Q: The target is a TusA-related sulfurtransferase from Bacillota, possibly a single domain of it, and the binder is a nanobody.

Target sequence: MTKQEFLKKIDTDKLNIGEYIIILDKLSDAPLVLGCVYDQGVWNVYETRERGGHFIIKKIDNEDEAFDYFYKIVLSQHNRLNN

Starting nanobody: EVQLVESGGGLVQPGGSLRLSCAASGRGFSRYYMAWYRQAPGKGRELVAGISGVGVTTYADSVKGRFTISRDNAKNTLYLQMNSLRPEDTAVYYCVAARIAVIDKYGNVQEINEYWGQGTLVTVSS

Computed backbone of the complex, before any changes:
């Protein structure tokens, strides 16, 4: 999916990721971030820890595949909160 | 669902200070991204400041160093300390709660599944 389709889908699906925020197009070390950023020819899907600091989950070449994967990460966080 | 009630607005002279409060009702306050927006007469709404459930903050450039956003999750309350007020800060200030906040590389915030308070008027005038 495109970035715009991703934004529409998380709204439509009424997702809840608790205290996490989403950061797009920037690498952040802030606490409790789910992120997706294009850097040096690849999309980096990452998260940060409760006390900060990032961890790269996956690197993906194609933008649509990156946002498809990132949606799965956001949905996984939602499912952890709702069991 | 969350209900939001702002208070603390009023008339203040340039250089003065105000503290806005937003009382939230409903469950799960600590999980919401909270923000202050403002709307000057004849203008659109603009982000002033935002804060995550764990205290990650964002500020508009126009208020950095003068305004401080904070929250007390135990009291379900959001605050905005406004110092060094200017006539340009005159606006209705709105409390916003969002289930998800999406922030871009420029610091722009898109709130998802958001709730709005009724607003509180701040007037900065000699």
């Amino acid at each position: 999916m495109t970035k715009q389709e991703f934004l529409k889908k998380i709204d439509t699906d009424k997702l809840n990721i608790g205290e996490y925020i989403i950061i797009l197009d920037k690498l952040s070390d802030a606490p409790l971030v789910l992120g997706c950023v294009y850097d040096q020819g690849v999309w980096n899907v990452y998260e940060t820890r409760e006390r900060g600091g990032h961890f790269i989950i996956k690197k993906i070449d194609n933008e649509d595949e990156a946002f498809d994967y990132f949606y799965k990460i956001v949905l996984s966080q939602h499912n952890r909160l709702n069991n | 669902e969350v209900q939001l009630v702002e208070s603390g607005g009023g008339l203040v002279q340039p250089g003065g200070s105000l503290r806005l409060s937003c009382a939230a009702s409903g469950r799960g306050f600590s999980r919401y991204y909270m923000a202050w927006y403002r709307q000057a007469p004849g203008k659109g709404r603009e982000l002033v400041a935002g804060i995550s459930g764990v205290g990650v903050t964002t500020y508009a450039d126009s208020v950095k160093g003068r305004f401080t956003i904070s929250r007390d999750n135990a009291k379900n309350t959001l605050y905005l300390q406004m110092n060094s007020l200017r006539p340009e800060d005159t606006a209705v200030y709105y409390c916003v709660a969002a289930r998800i906040a999406v922030i871009d590389k420029y610091g722009n915030v898109q709130e998802i599944n958001e709730y709005w308070g009724q607003g509180t008027l701040v007037t900065v005038s000699s």

Where do they meet?

A: The site centres on the target strand I21 to L24, with neighbouring loops and the helix bearing L7, I10 and D11. In the binder's CDR3, A101, I103 and K105 form backbone hydrogen bonds with that strand, while CDR1 and CDR2 rest alongside. Numbering runs sequentially along each chain and follows no antibody scheme. All structures and outcomes here are computed predictions, untested by experiment.

Q: Are the binder substitutions S30R and D104R tolerated together?

A: Yes, predicted affinity is about unchanged, so the starting nanobody remains the working design. Both original residues only graze the target. R30 makes a salt bridge with target E19, and R104 lies against target L7. Binder I103 also gains target I23, while binder K105 loses target D25. New contacts need not add up to a better design.

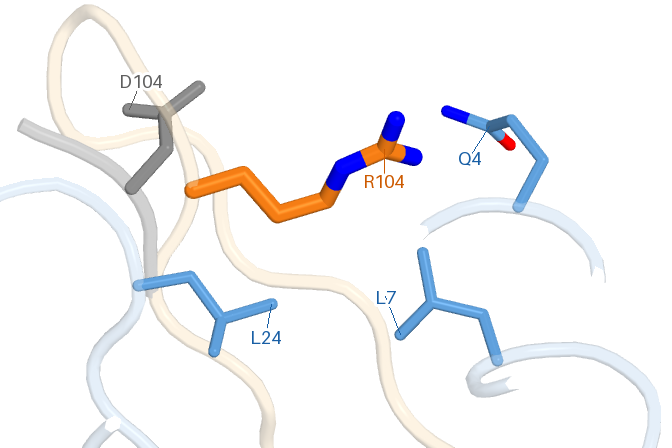
D104R near target Q4, L7 and L24, with the old side chain gray, the new one orange and target residues blue. The close-ups each come from a single predicted structure, whose polar contacts are dashed; only those that persist from model to model count as bonds in the text.

Q: What is the net effect of R31Q, I100R, A101I and N113Y?

A: A large predicted loss in binding, with no reliable placement of the nanobody. Binder I100 normally nestles against target L15, I17 and I22, where a charged arginine plausibly fits poorly, though any of the substitutions could contribute.

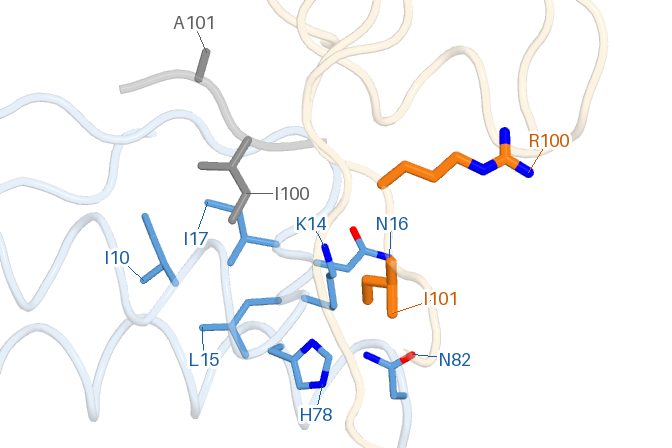
I100R and A101I, laid onto the earlier design's pose, near target I10, L15, N16 and I17.

Q: I'm tempted to drop Q110F. Would I miss a better binder?

A: Yes, it is predicted to bind better and becomes the working design. Q110 in CDR3 only brushes target L7, and F110 holds no consistent contact, so the contacts do not explain the gain.

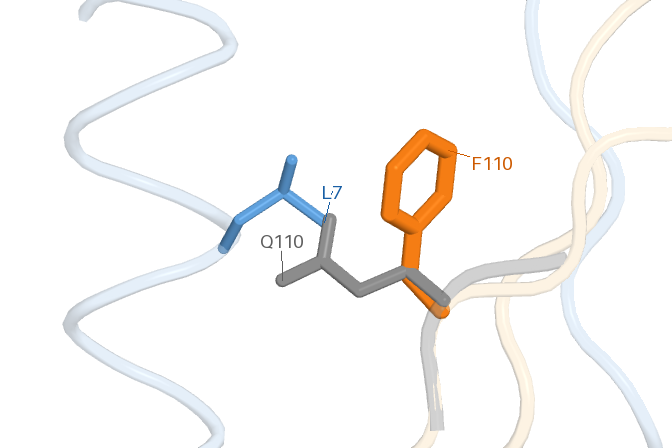
Q110F shown with target L7.

Q: I only have budget for improvements. Does Y33F qualify?

A: It doesn't; predicted binding goes down. Either ring at this CDR1 position rests on target I21, but binder R99 loses its contact with target N16. Removing the hydroxyl may shift neighbouring side chains in this particular design.

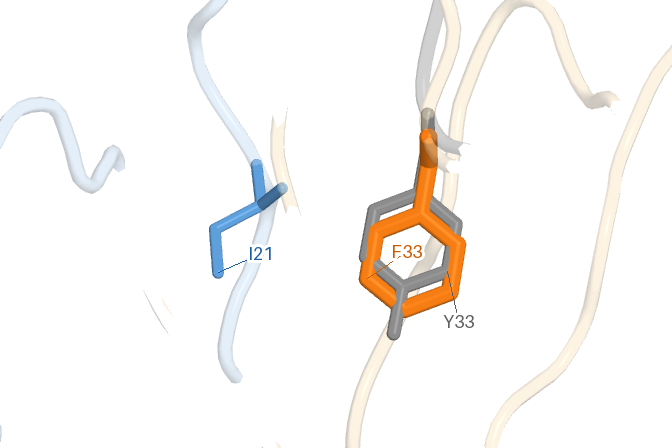
Y33F shown with target I21.

Q: What happens when the binder carries I100T?

A: Binding is expected to deteriorate sharply. In the working design, I100 touches target I10, L15, N16 and I17, whereas threonine reaches only I17. The smaller, more polar side chain probably leaves this largely hydrophobic patch poorly filled.

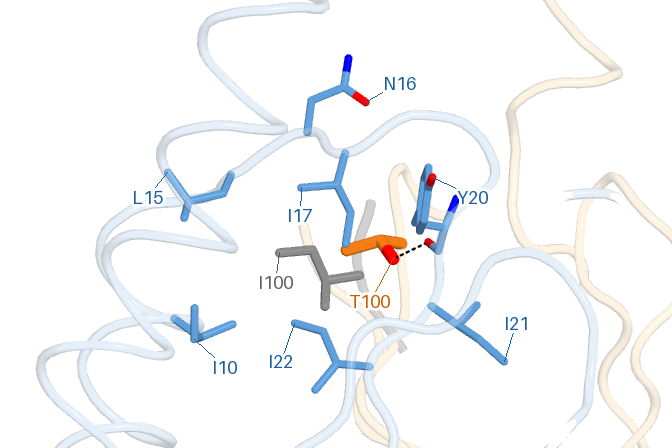
I100T among target I10, L15, N16, I17 and I22.

Q: Does a design with Y33L and D104M outperform the working design?

A: No, it is predicted to fall far short, and its binding arrangement is uncertain. Binder Y33 normally leans on target I21, while D104 merely skims target L24. That makes the missing aromatic ring a suspect, although the pair cannot settle it.

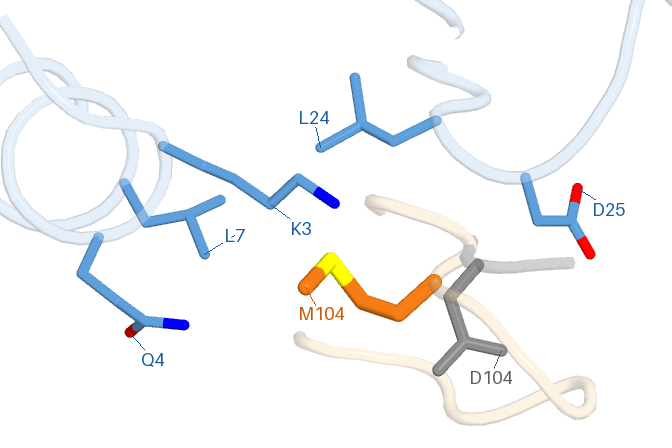
D104M near target Q4, L7, L24 and D25.

Q: Can the binder take G53S, K105Y, F110Y and I112V without losing affinity?

A: No, modelled affinity falls steeply, and no dependable complex emerges. Beforehand, binder K105 bonds to the backbone of target L24 and lies against D25, and binder I112 covers target I10 and D11. G53 and F110 make little or no contact. Losing a positive charge beside an aspartate, or trimming I112, could each matter.

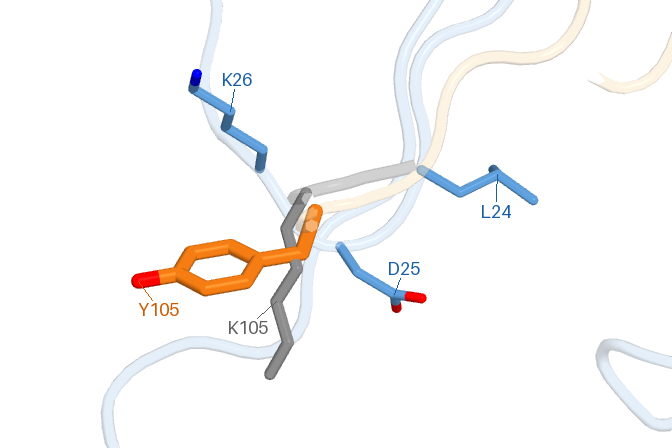
K105Y beside target L24, D25 and K26.

Q: What is the net effect of V102T?

A: A large predicted loss, leaving the binder without a trustworthy position. V102 in CDR3 sits among target L7, I22 and L24. Threonine has nearly the same shape but replaces a methyl with a hydroxyl, so the likely cost is burying a polar group among hydrocarbon side chains.

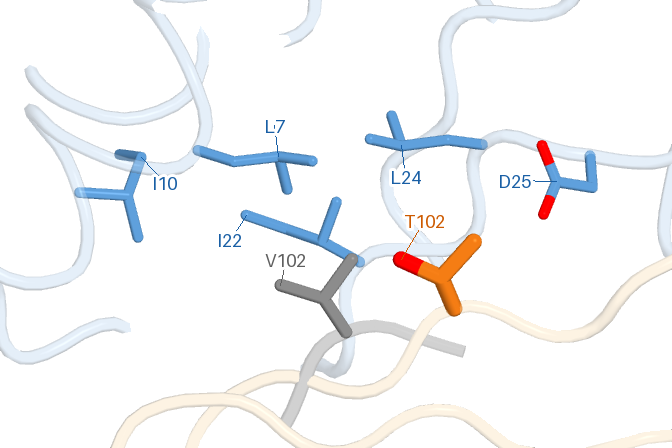
V102T among target L7, I10, I22 and L24.

Q: Would skipping the design with R31S, R99F, A101R and I112V mean missing a better binder?

A: No, drop it; computed binding declines greatly, and the new contacts cannot be assigned. In the working design, R31 meets target G18 and L81, R99 meets target N16, and A101 pairs with the backbone of target I22. A bulky arginine might disturb that pairing, but I112 is also shortened again, and the causes cannot be separated.

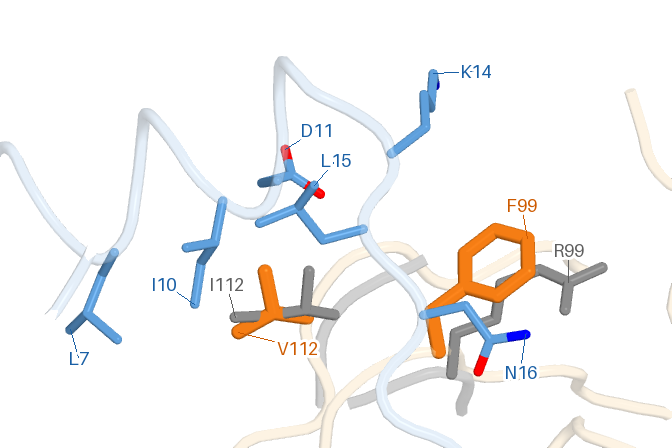
R99F and I112V with target I10, D11, K14, L15 and N16.

Q: Does R31K with I112P earn a place in a budget reserved for improvements?

A: It doesn't; predicted binding drops a long way. K31 keeps target G18 but loses L81, and P112 keeps target D11 but loses I10. Binder F110 gains target L7 without making up the difference. Proline may both remove useful hydrophobic contact and constrain CDR3, though its effect is not isolated.

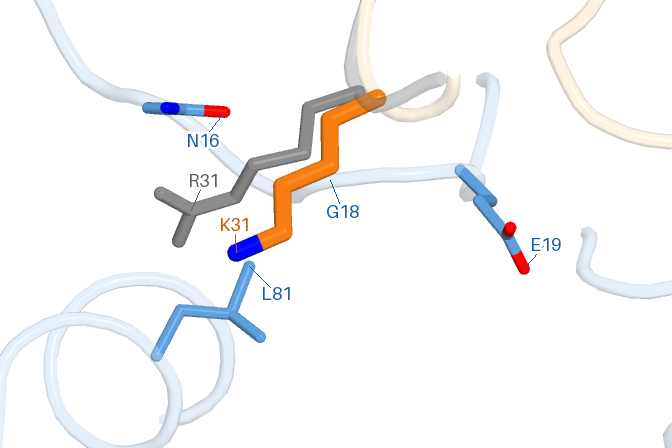
R31K near target N16, G18, E19 and L81.

Q: What happens to binding with I103E?

A: It is predicted to deteriorate severely, with no convincing docked arrangement. Binder I103 makes backbone hydrogen bonds with target I22 and L24. Glutamate has the same backbone groups, so the trouble probably comes from placing a charge beside this hydrophobic strand.

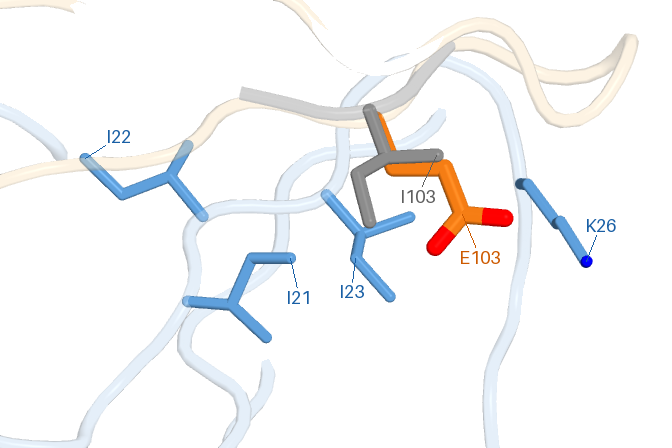
I103E beside target I21, I22, I23 and K26.

Q: Does Y33I outperform the working design?

A: No, it underperforms badly in the predictions, which no longer place the nanobody with confidence. Isoleucine is hydrophobic, yet it does much worse than phenylalanine here. This suggests that target I21 is better matched by a flat ring than by a branched side chain.

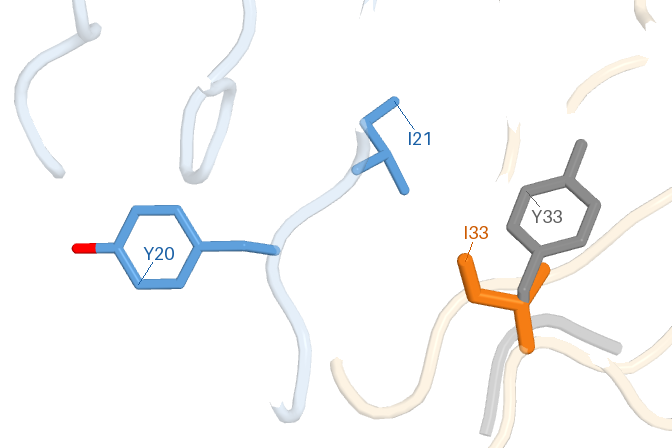
Y33I beside target Y20 and I21.

Q: Are R31S, S52T, G53K and V54T tolerated together?

A: No, expected affinity is far lower, and the bound geometry is unresolved. In CDR2, S52 and G53 normally just reach target E19, and V54 rests on target E19 and L32. Lysine might seem a good partner for that glutamate, but replacing glycine could strain or crowd the loop. No single substitution can be blamed.

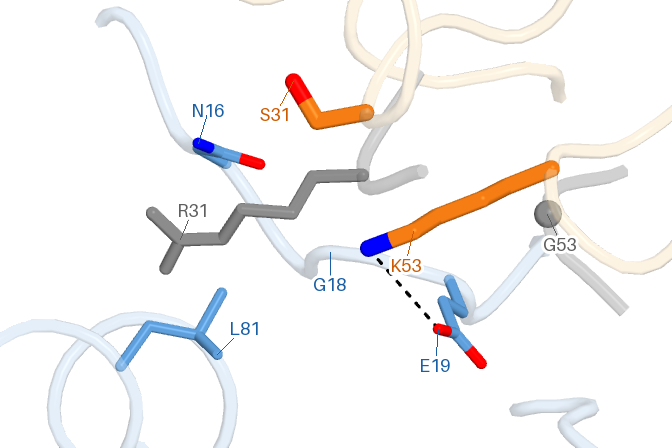
R31S and G53K with target N16, G18, E19 and L81.

Q: What is the net result of G28D with R31T?

A: A predicted gain in binding, and both join F110 in the working design. Position 28 in CDR1 has no lasting target contact before or after. T31 keeps target G18 and gives up L81, so that contact appears dispensable. The contacts leave the improvement itself unexplained.

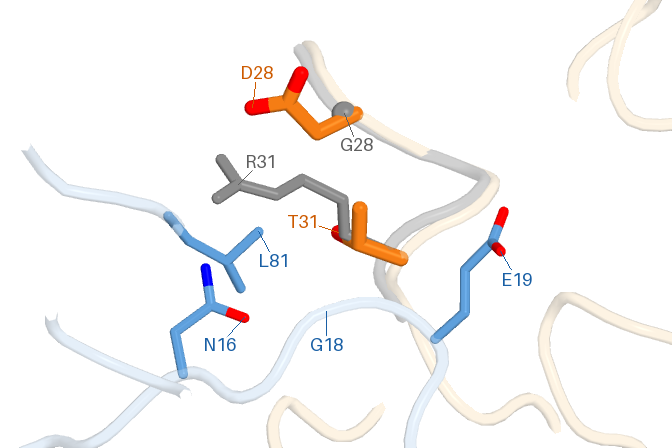
R31T and G28D with target N16, G18, E19 and L81.

Q: If I leave out I103F with K105I, do I miss a better binder?

A: No, modelled binding is far weaker, with no credible fit to the target. Both original residues hydrogen bond to the target strand, and K105 also lies against target D25. Extra bulk at 103 or the lost charge at 105 may upset that pairing.

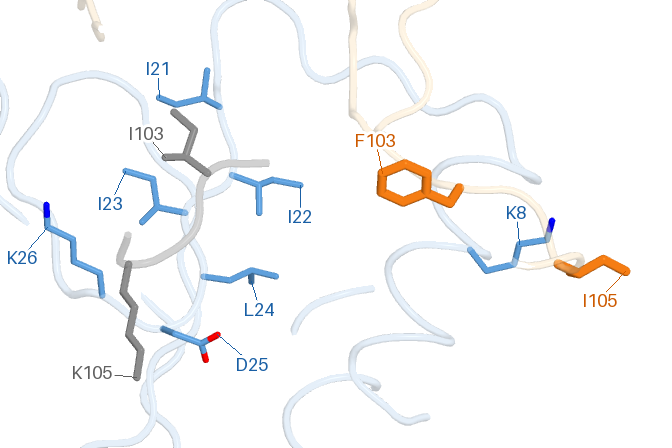
I103F and K105I, laid onto the earlier design's pose, along target I21 to K26.

Q: Does the combination T31N, Y33F, F110Q and E111L qualify for my budget?

A: It qualifies; predicted binding goes up, and this becomes the working design. N31 still touches target G18, F33 still rests on target I21, and binder I100 picks up target N16. Q110 only brushes target L7, and position 111 remains without steady contact. Y33F alone is unfavorable in an earlier design, and F110Q reverses an earlier gain, so either the other substitutions outweigh them or their effects depend on context.

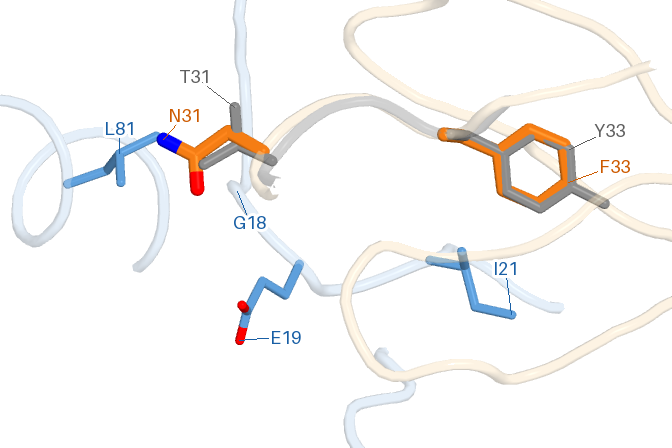
T31N and Y33F with target G18, E19, I21 and L81.

Q: What happens with N31S?

A: Binding is expected to stay about level, so the working design keeps N31. Serine also touches target G18, although binder I100 loses target N16. That contact alone therefore seems unlikely to explain the preceding gain.

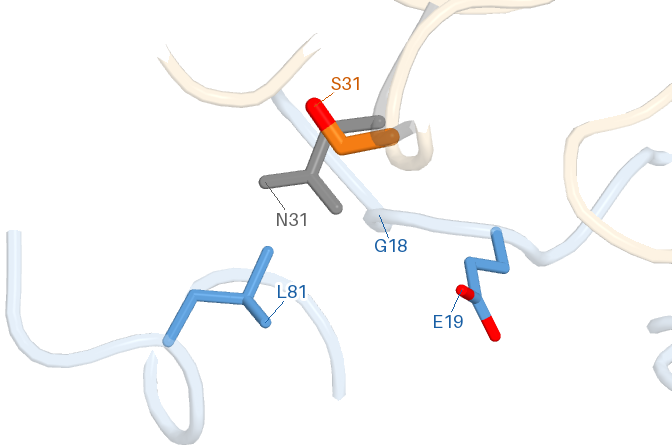
N31S near target G18, E19 and L81.

Q: Which design is best overall?

A: The one carrying G28D, R31N, Y33F and E111L relative to the start, with position 110 back to glutamine. It is predicted to bind far better than the starting nanobody, and its interface is modelled with confidence.

Final sequence: EVQLVESGGGLVQPGGSLRLSCAASGRDFSNYFMAWYRQAPGKGRELVAGISGVGVTTYADSVKGRFTISRDNAKNTLYLQMNSLRPEDTAVYYCVAARIAVIDKYGNVQLINEYWGQGTLVTVSS

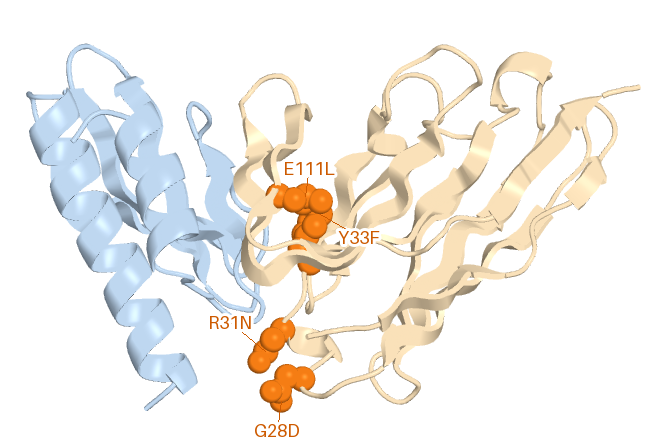
The whole final complex, with the target pale blue, the binder pale orange and side chains that differ from the start as orange spheres.

Q: What does this target want from a binder?

A: The predictions favor a CDR3 that pairs with the target strand through the backbones of A101, I103 and K105, supported by hydrophobic side chains. The clearest cases are binder I100 against target L15, I17 and I22, binder V102 against target L7, I22 and L24, and binder I103 along the strand. Avoid polar or charged replacements there. Keeping A101, K105 and I112 also looks prudent, as does keeping V54 against target E19 and L32, although that evidence comes only from combined substitutions.

In CDR1, the predictions favor an aromatic ring at 33 over target I21 and disfavor branched aliphatic replacements. Position 31, beside target G18, accepts small polar residues such as threonine, asparagine or serine. Every predicted improvement leaves the CDR3 core intact and includes a change at a position with little or no target contact, so the safer course is to preserve that core and vary its surroundings.